Nanobody mutations at the surface of EthD

The target was the ethyl tert-butyl ether degradation protein EthD from Pseudomonadota.

Target sequence: MEKIATGATHDDPTVTFYVIYTGGPDARFDRNWYVDHHLPLVMKSWSKYGLESVAALFRSGEQNGTQVICECNFRDMAAVHAAFDSPEAAAVMADVIHFTELMPQRLRVVPI

Starting nanobody, numbered sequentially along the chain: QVQLVESGGRLVQTGGSLRLSCAASGDTSSINAIGWFRQAPGKEREFVAAILWIRDWPYYADSVAGRFTISRDNAKNTVALQMNSLKPEDTAIYYCAAILRDNKDNEFDYWGQGTQVTVSS

Folding the sequences together gives this model.
Amino acid sequence: MEKIATGATHDDPTVTFYVIYTGGPDARFDRNWYVDHHLPLVMKSWSKYGLESVAALFRSGEQNGTQVICECNFRDMAAVHAAFDSPEAAAVMADVIHFTELMPQRLRVVPI
Amino acid sequence: QVQLVESGGRLVQTGGSLRLSCAASGDTSSINAIGWFRQAPGKEREFVAAILWIRDWPYYADSVAGRFTISRDNAKNTVALQMNSLKPEDTAIYYCAAILRDNKDNEFDYWGQGTQVTVSS
Repeated sequence: MEKIATGATHDDPTVTFYVIYTGGPDARFDRNWYVDHHLPLVMKSWSKYGLESVAALFRSGEQNGTQVICECNFRDMAAVHAAFDSPEAAAVMADVIHFTELMPQRLRVVPI
Repeated sequence: QVQLVESGGRLVQTGGSLRLSCAASGDTSSINAIGWFRQAPGKEREFVAAILWIRDWPYYADSVAGRFTISRDNAKNTVALQMNSLKPEDTAIYYCAAILRDNKDNEFDYWGQGTQVTVSS
């Protein structure tokens, strides 16, 4: 996986969500749009609500399954709720068609 | 270029249901998404739900997830918001709005005039 990161990072305490795109290796995923337009749009849209950083990981190889992972770090759970309930969330969702037909899936992780 | 007209708002009791409709006209082939927003007196407008014009992909704010369902009737160029288990805090003017495919910032640029929903205690 190739990792591309934008935004600020804070050590403690943060809440991490992954946005996962699952499909075949031939599914359309415009990496240049994702990195150059979509991730900046996400930071622009949600930094005011407490999104601190995003990083993209792209699958290496030609296998079915997880193709792209975005690691999204928020200041706290209140920031996550504010961002996901914001009017900007619809704009982030509407941009997906410009880079993929894969449906993004949100996954909260709990560290052990 | 696109016109949106909401309908269906009325007074309902707590726990009741209501179906709002958003009729799109004009250059509807340019629509990428339609969303619903609401604004209560003294509060800022807030996002409720959206549906992509292609694939009918719905997205909900957490406050309404599980209670509201957004859907699209392609034959009639309408988007519906089915609202169940209504609470007094759902009282607001509900607006539909559209994102067009050529909007570089993916902003809602076209808005209806709104329909009043009132949920009594």

All structures and changes in binding described here were computed, not measured.

1. The first design, Tyr59→Ile/Ile99→Gln, was predicted to bind worse than the starting baseline. Tyr59 in CDR2 had hydrogen-bonded to the target's Phe84 backbone and to Arg106, while lying against Ala89, Met93 and Arg106. Isoleucine cannot form those side-chain bonds, although the change at the peripheral CDR3 residue Ile99 may also have mattered. The mutant could not be placed reliably on the target.

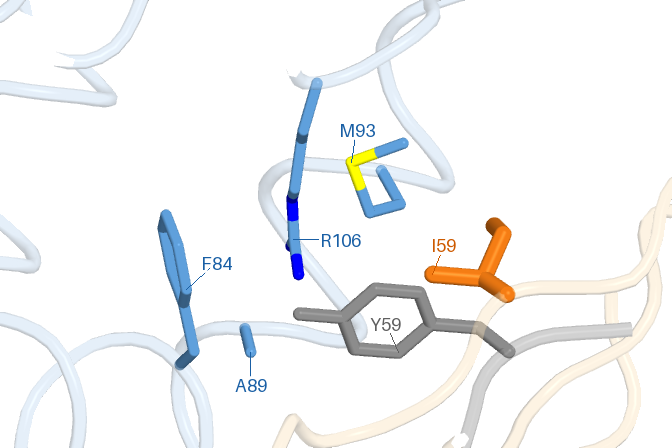
Tyr59→Ile beside target Phe84, Ala89, Met93 and Arg106, with the old side chain gray, the new one orange and the target's residues blue. The close-ups each come from a single predicted structure, whose polar contacts are dashed; the text goes by what most predictions agree on, which may be fewer bonds.

2. Tyr59→Leu/Arg101→Gly also ranked lower, and its binding position was uncertain. Arg101 in CDR3 had no stable contact to lose, so suspicion fell on Tyr59, whose ring and hydroxyl leucine could not replace. Glycine might also have loosened CDR3.

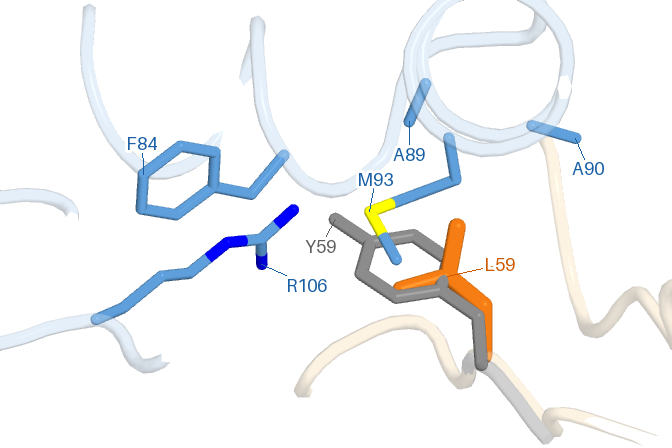
Tyr59→Leu near target Phe84, Met93 and Arg106.

3. With Asn32→Tyr/Phe108→Trp, predicted binding was weaker. Asn32 in CDR1 had hydrogen-bonded to the backbone of target Ala94, and Phe108 in CDR3 had rested on Ala90 in the same helix. Both side chains grew, but no dependable complex emerged to show whether either was accommodated.

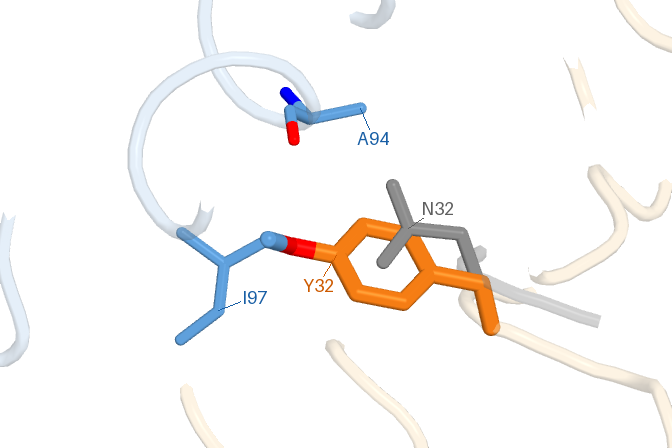
Asn32→Tyr near target Ala94 and Ile97.

4. Trp57→Met/Tyr59→Glu/Lys104→Asn gave a predicted loss, with the docking unresolved. Trp57 in CDR2 had covered target Val96, Met103 and Pro104, whereas Lys104 in CDR3 had no regular partner. Removing two interface rings probably sacrificed more than glutamate could recover from the target's positively charged Arg106.

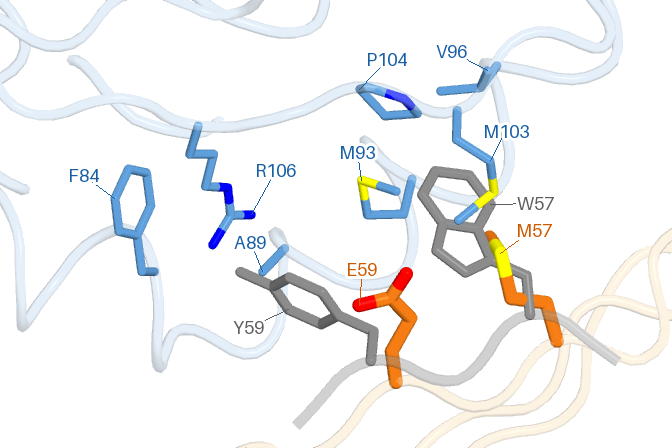
Trp57→Met/Tyr59→Glu near target Phe84, Met93, Val96, Met103 and Arg106.

5. Arg101→Ile was predicted to bind better and became the baseline. Where arginine had made no lasting contact, the backbone of Ile101 hydrogen-bonded to target His98. Arg55 in CDR2 also gained contact with target Ile97 and a bond to the Thr100 backbone, despite nearing the like-charged Arg28. Framework contacts with target Asp85 and Ser86 receded. Since the bond to His98 used the main chain, isoleucine probably helped by changing how the loop sat.

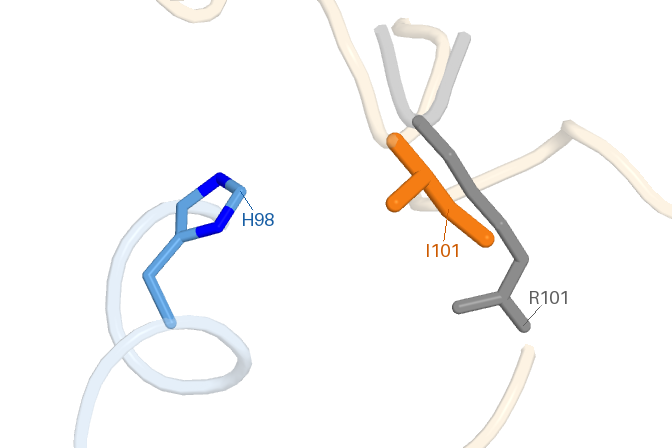
Arg101→Ile beside target His98.

6. Leu52→Ile/Lys104→Arg scored above the baseline and replaced it. Ile52 in CDR2 kept leucine's contacts with target Met93 and Ala94, and Arg104, like lysine, found no steady partner. Elsewhere, the binder's Asn32 and Ile101 both gained contact with target Ile97. A subtle improvement in fit was plausible, but neither mutation's own contacts explained the gain.

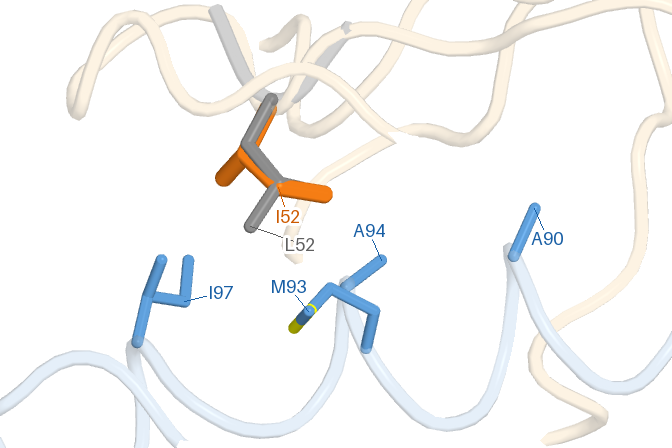
Leu52→Ile near target Met93, Ala94 and Ile97.

7. Asn32→Tyr, this time alone, produced a large predicted loss. Asparagine had fitted against target Ala94 and Ile97 while bonding to the Ala94 backbone. The mutant had no trustworthy binding position, suggesting that tyrosine was too bulky to approach the helix in the same way.

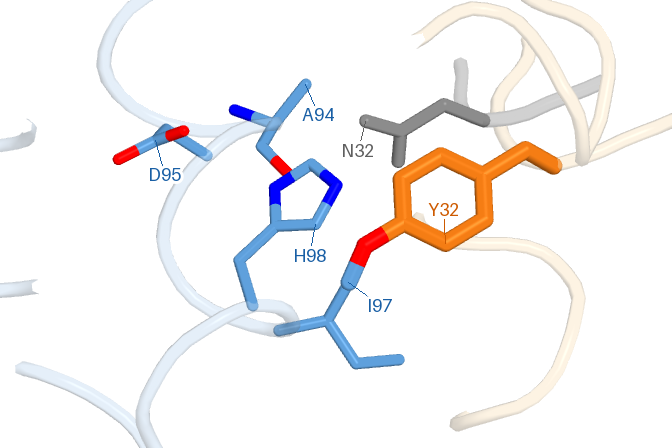
Asn32→Tyr beside target Ala94, Ile97 and His98.

8. Arg55→Gly/Arg104→Lys ranked far lower. Arg55 had lain against target Ile97 and Glu101, bonded to the Thr100 backbone and formed a salt bridge with Glu101. Glycine kept none of this, and the binder's Asn32 and Ile101 lost Ile97 too, although Ile54 reached Glu101. Neither residue at 104 engaged the target consistently, making position 55 the likelier cause.

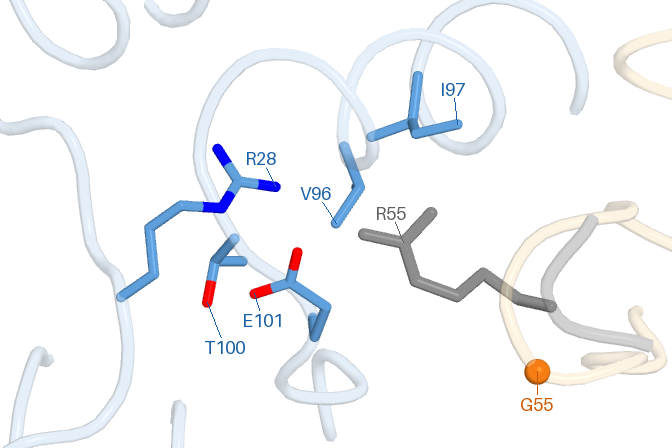
Arg55→Gly near target Ile97, Thr100 and Glu101.

9. For Arg55→Ser, predicted binding was much weaker, and the complex was poorly defined. This single mutation confirmed that position 55 mattered. Serine can form hydrogen bonds, but it was probably too short to span target Ile97 and the loop bearing Thr100 and Glu101.

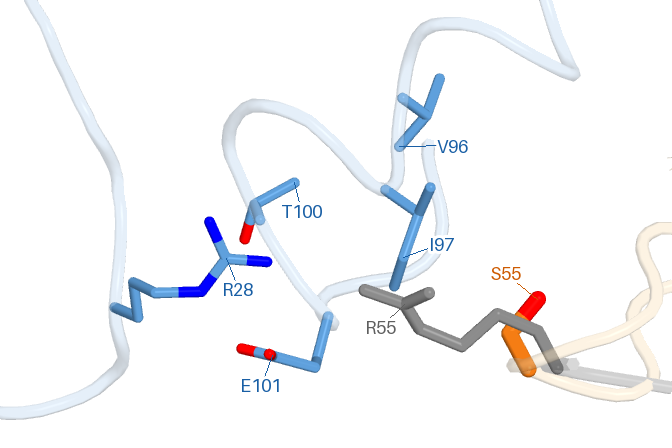
Arg55→Ser near target Ile97, Thr100 and Glu101.

10. Tyr59→Leu/Phe108→Ser scored far below the baseline, with no reliable placement. It removed the tyrosine that bonded to target Phe84 and Arg106, and the ring that covered Ala90. Smaller side chains probably left this end of the interface underfilled, though their effects could not be separated.

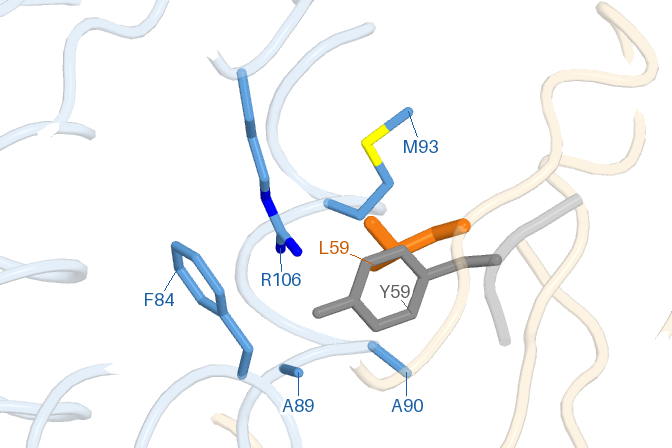
Tyr59→Leu near target Phe84, Ala89 and Arg106.

11. Ala33→Met/Asn106→Trp was predicted to bind worse. In CDR1, Met33 reached target Ala90, Met93 and Ala94, where alanine had only grazed Ala94. In CDR3, Trp106 retained contact with target Leu41 and Ala91 but lost asparagine's bond to the Ala91 backbone. The binder's Phe47, Ile52 and Asp62 also lost contacts, so the added bulk may have unseated other parts of the interface.

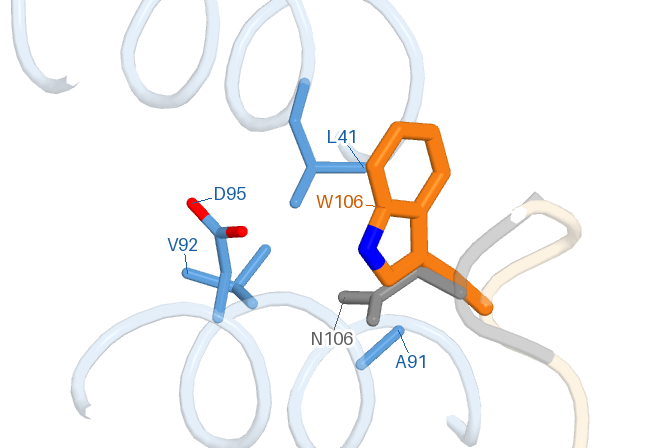
Asn106→Trp near target Leu41, Ala91 and Asp95.

12. A large predicted loss followed Arg55→Glu, and the binding position became uncertain. Reversing the charge replaced the salt-bridge partner of target Glu101 with a shorter side chain likely to repel it. Any attraction to the nearby target Arg28 apparently did not compensate.

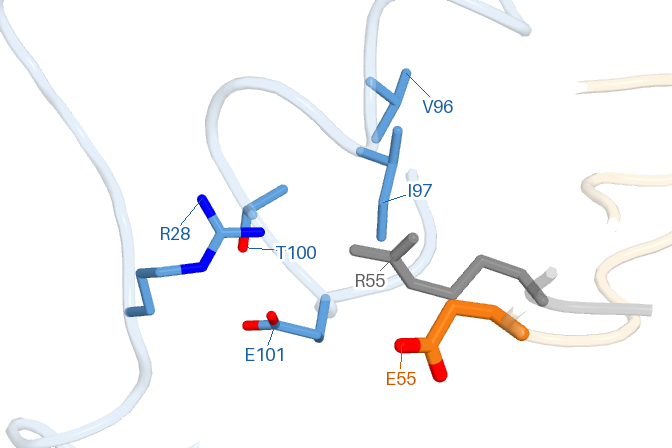
Arg55→Glu near target Arg28, Thr100 and Glu101.

13. Ala33→Ser/Ile52→Val/Arg55→Pro ranked much lower and gave no credible complex. Serine added polarity near target Ala94, valine shortened the side chain facing Met93 and Ala94, and proline removed arginine's reach while constraining CDR2. Given the single mutations at 55, losing arginine might have been enough.

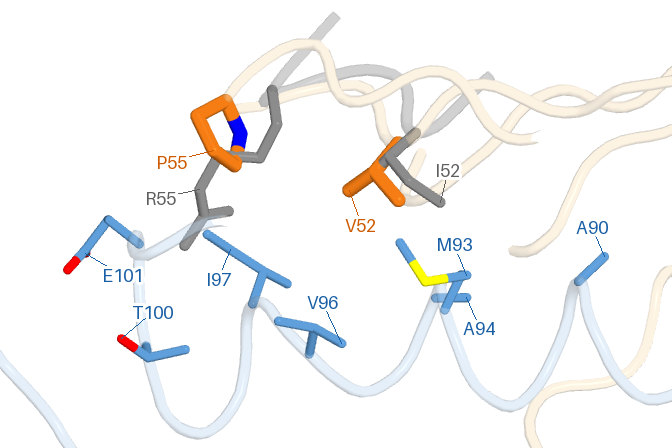
Ile52→Val/Arg55→Pro near target Met93, Ala94, Ile97 and Glu101.

14. Ile54→Lys/Asn106→Ala/Phe108→Trp brought a predicted gain and became the baseline. Trp108 kept the contact with target Ala90, extended over Pro87 and hydrogen-bonded to its backbone, while the binder's Phe47 lost Pro87. Ala106 traded contacts with target Leu41 and Ala91 for Glu88. Lys54 in CDR2 had no steady partner, where isoleucine had brushed Ile97. Tryptophan's broader ring and NH donor offered a reasonable explanation, but the mutation was never tested alone.

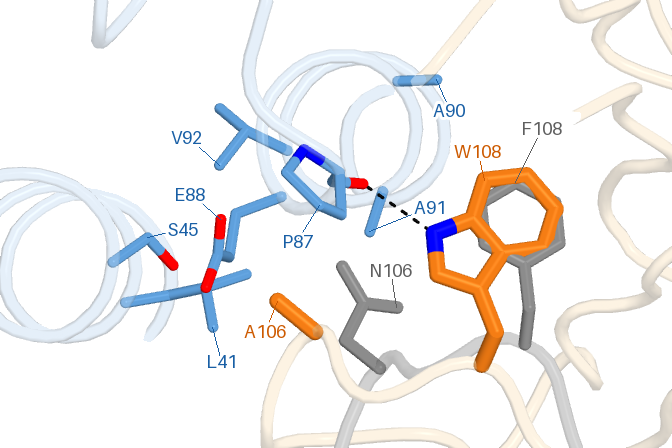
Asn106→Ala/Phe108→Trp near target Pro87, Glu88, Ala90 and Ala91.

15. Trp57→Met/Asp105→Asn was predicted to bind much worse. Tryptophan had spread across target Met93, Val96 and Glu101 through Pro104, whereas methionine reached only Met93 and Met103. The binder's Arg55 also lost its salt bridge. Position 105 in CDR3 only skimmed target Leu41 and Lys44 in either form, so the missing ring was the more probable cause.

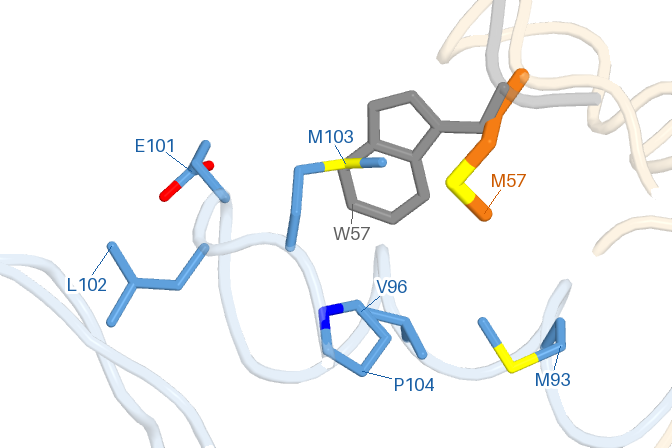
Trp57→Met near target Met93, Val96, Met103 and Pro104.

16. Ile52→Phe/Arg55→Gly/Arg104→Phe scored far below the baseline. Phe52 added a contact with target Ala90, and Phe104 met target Trp33 and His98 while its backbone bonded to His37. Gly55, however, gave up all of arginine's interactions. The new aromatic contacts apparently could not offset that loss, and their own value remained unknown.

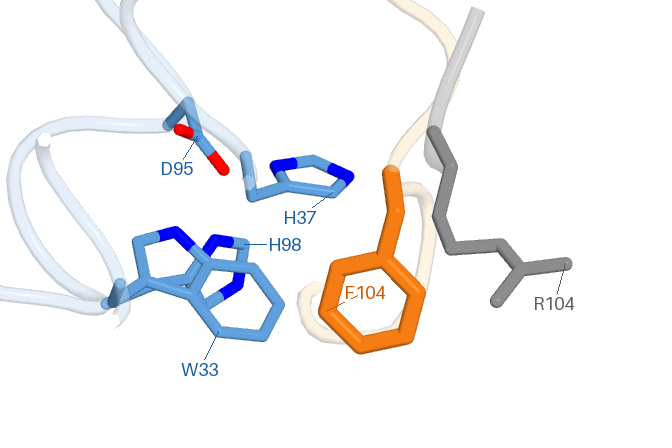
Arg104→Phe near target Trp33, His37 and His98.

17. With Trp53→Leu/Arg55→Tyr, predicted binding was stronger, and this design became the baseline. Tyr55 gave up the salt bridge but kept the Thr100 backbone bond, lay against target Ile97, Thr100 and Glu101, and hydrogen-bonded to Arg28. A neutral ring thus turned a like-charged neighbor into a partner, suggesting that reach and hydrogen bonding mattered more than positive charge. Position 53 in CDR2 had no steady target contact before or after, though an indirect contribution was possible.

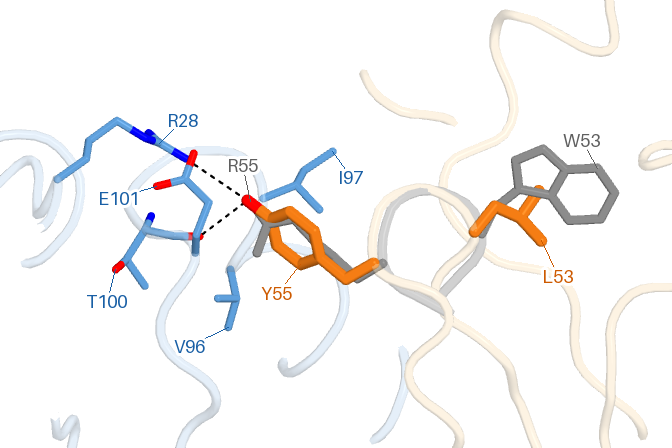
Trp53→Leu/Arg55→Tyr near target Arg28, Ile97, Thr100 and Glu101.

18. Tyr55→Gln/Ile101→Arg ranked lower. Gln55 retained only the contact with target Ile97, losing the bonds to Arg28 and Thr100. Arg101 kept the backbone bond to His98, showing that it did not require isoleucine, but both Arg101 and the binder's Asn32 lost contact with Ile97. Either mutation could have contributed.

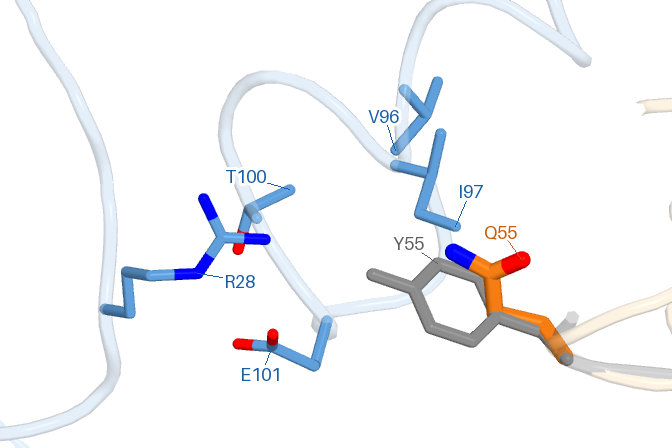
Tyr55→Gln near target Arg28, Ile97 and Thr100.

19. Tyr55→Ser/Arg104→Thr gave a large predicted loss. Serine retained none of tyrosine's contacts, consistent with a need for length at 55. Thr104 lost the contact that arginine had by then made with target Trp33 and only brushed Leu41, while the binder's Ile101 again lost Ile97.

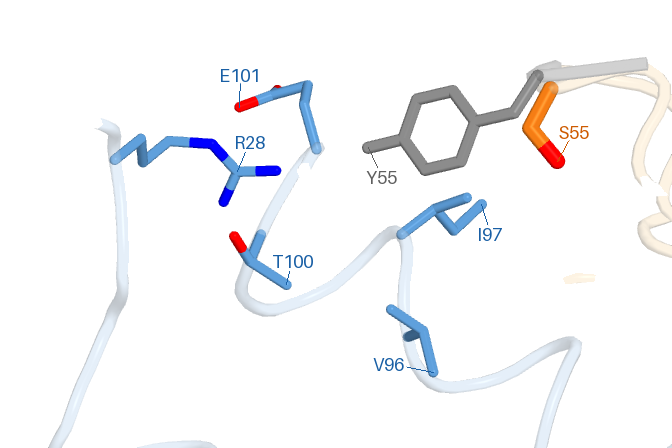
Tyr55→Ser near target Arg28, Ile97, Thr100 and Glu101.

Design 17 was the best overall. It carried Leu52→Ile/Trp53→Leu/Ile54→Lys/Arg55→Tyr/Arg101→Ile/Lys104→Arg/Asn106→Ala/Phe108→Trp and was predicted to bind far better than the starting nanobody, with a confidently modelled interface.

Final sequence: QVQLVESGGRLVQTGGSLRLSCAASGDTSSINAIGWFRQAPGKEREFVAAIILKYDWPYYADSVAGRFTISRDNAKNTVALQMNSLKPEDTAIYYCAAILIDNRDAEWDYWGQGTQVTVSS

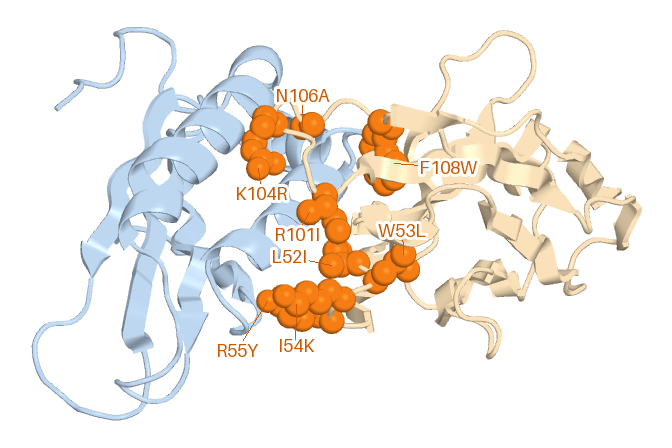
The final complex, with the target pale blue, the binder pale orange and side chains that differ from the start shown as orange spheres.

The predictions favored a binder that covered the target's largely nonpolar stretch from Pro87 to Pro104 and hydrogen-bonded to its exposed backbone. In CDR2, this meant an aliphatic residue at 52 against Met93 and Ala94, a broad tryptophan at 57 over Val96 and the following loop, and tyrosine at 59 bridging Phe84 and Arg106. Position 55 called for a long side chain able to cover Ile97 and bond to Thr100, with tyrosine also engaging Arg28. Compact Asn32 and nonpolar Ile101 suited the region around target Ile97, while Trp108, accompanied by Ala106, suited Pro87 to Ala90.

The predictions disfavored small or acidic residues at binder position 55 and tyrosine at 32. On evidence from combined mutations only, they also argued against removing the rings at 57, 59 or 108, and against enlarging 33 and 106 together.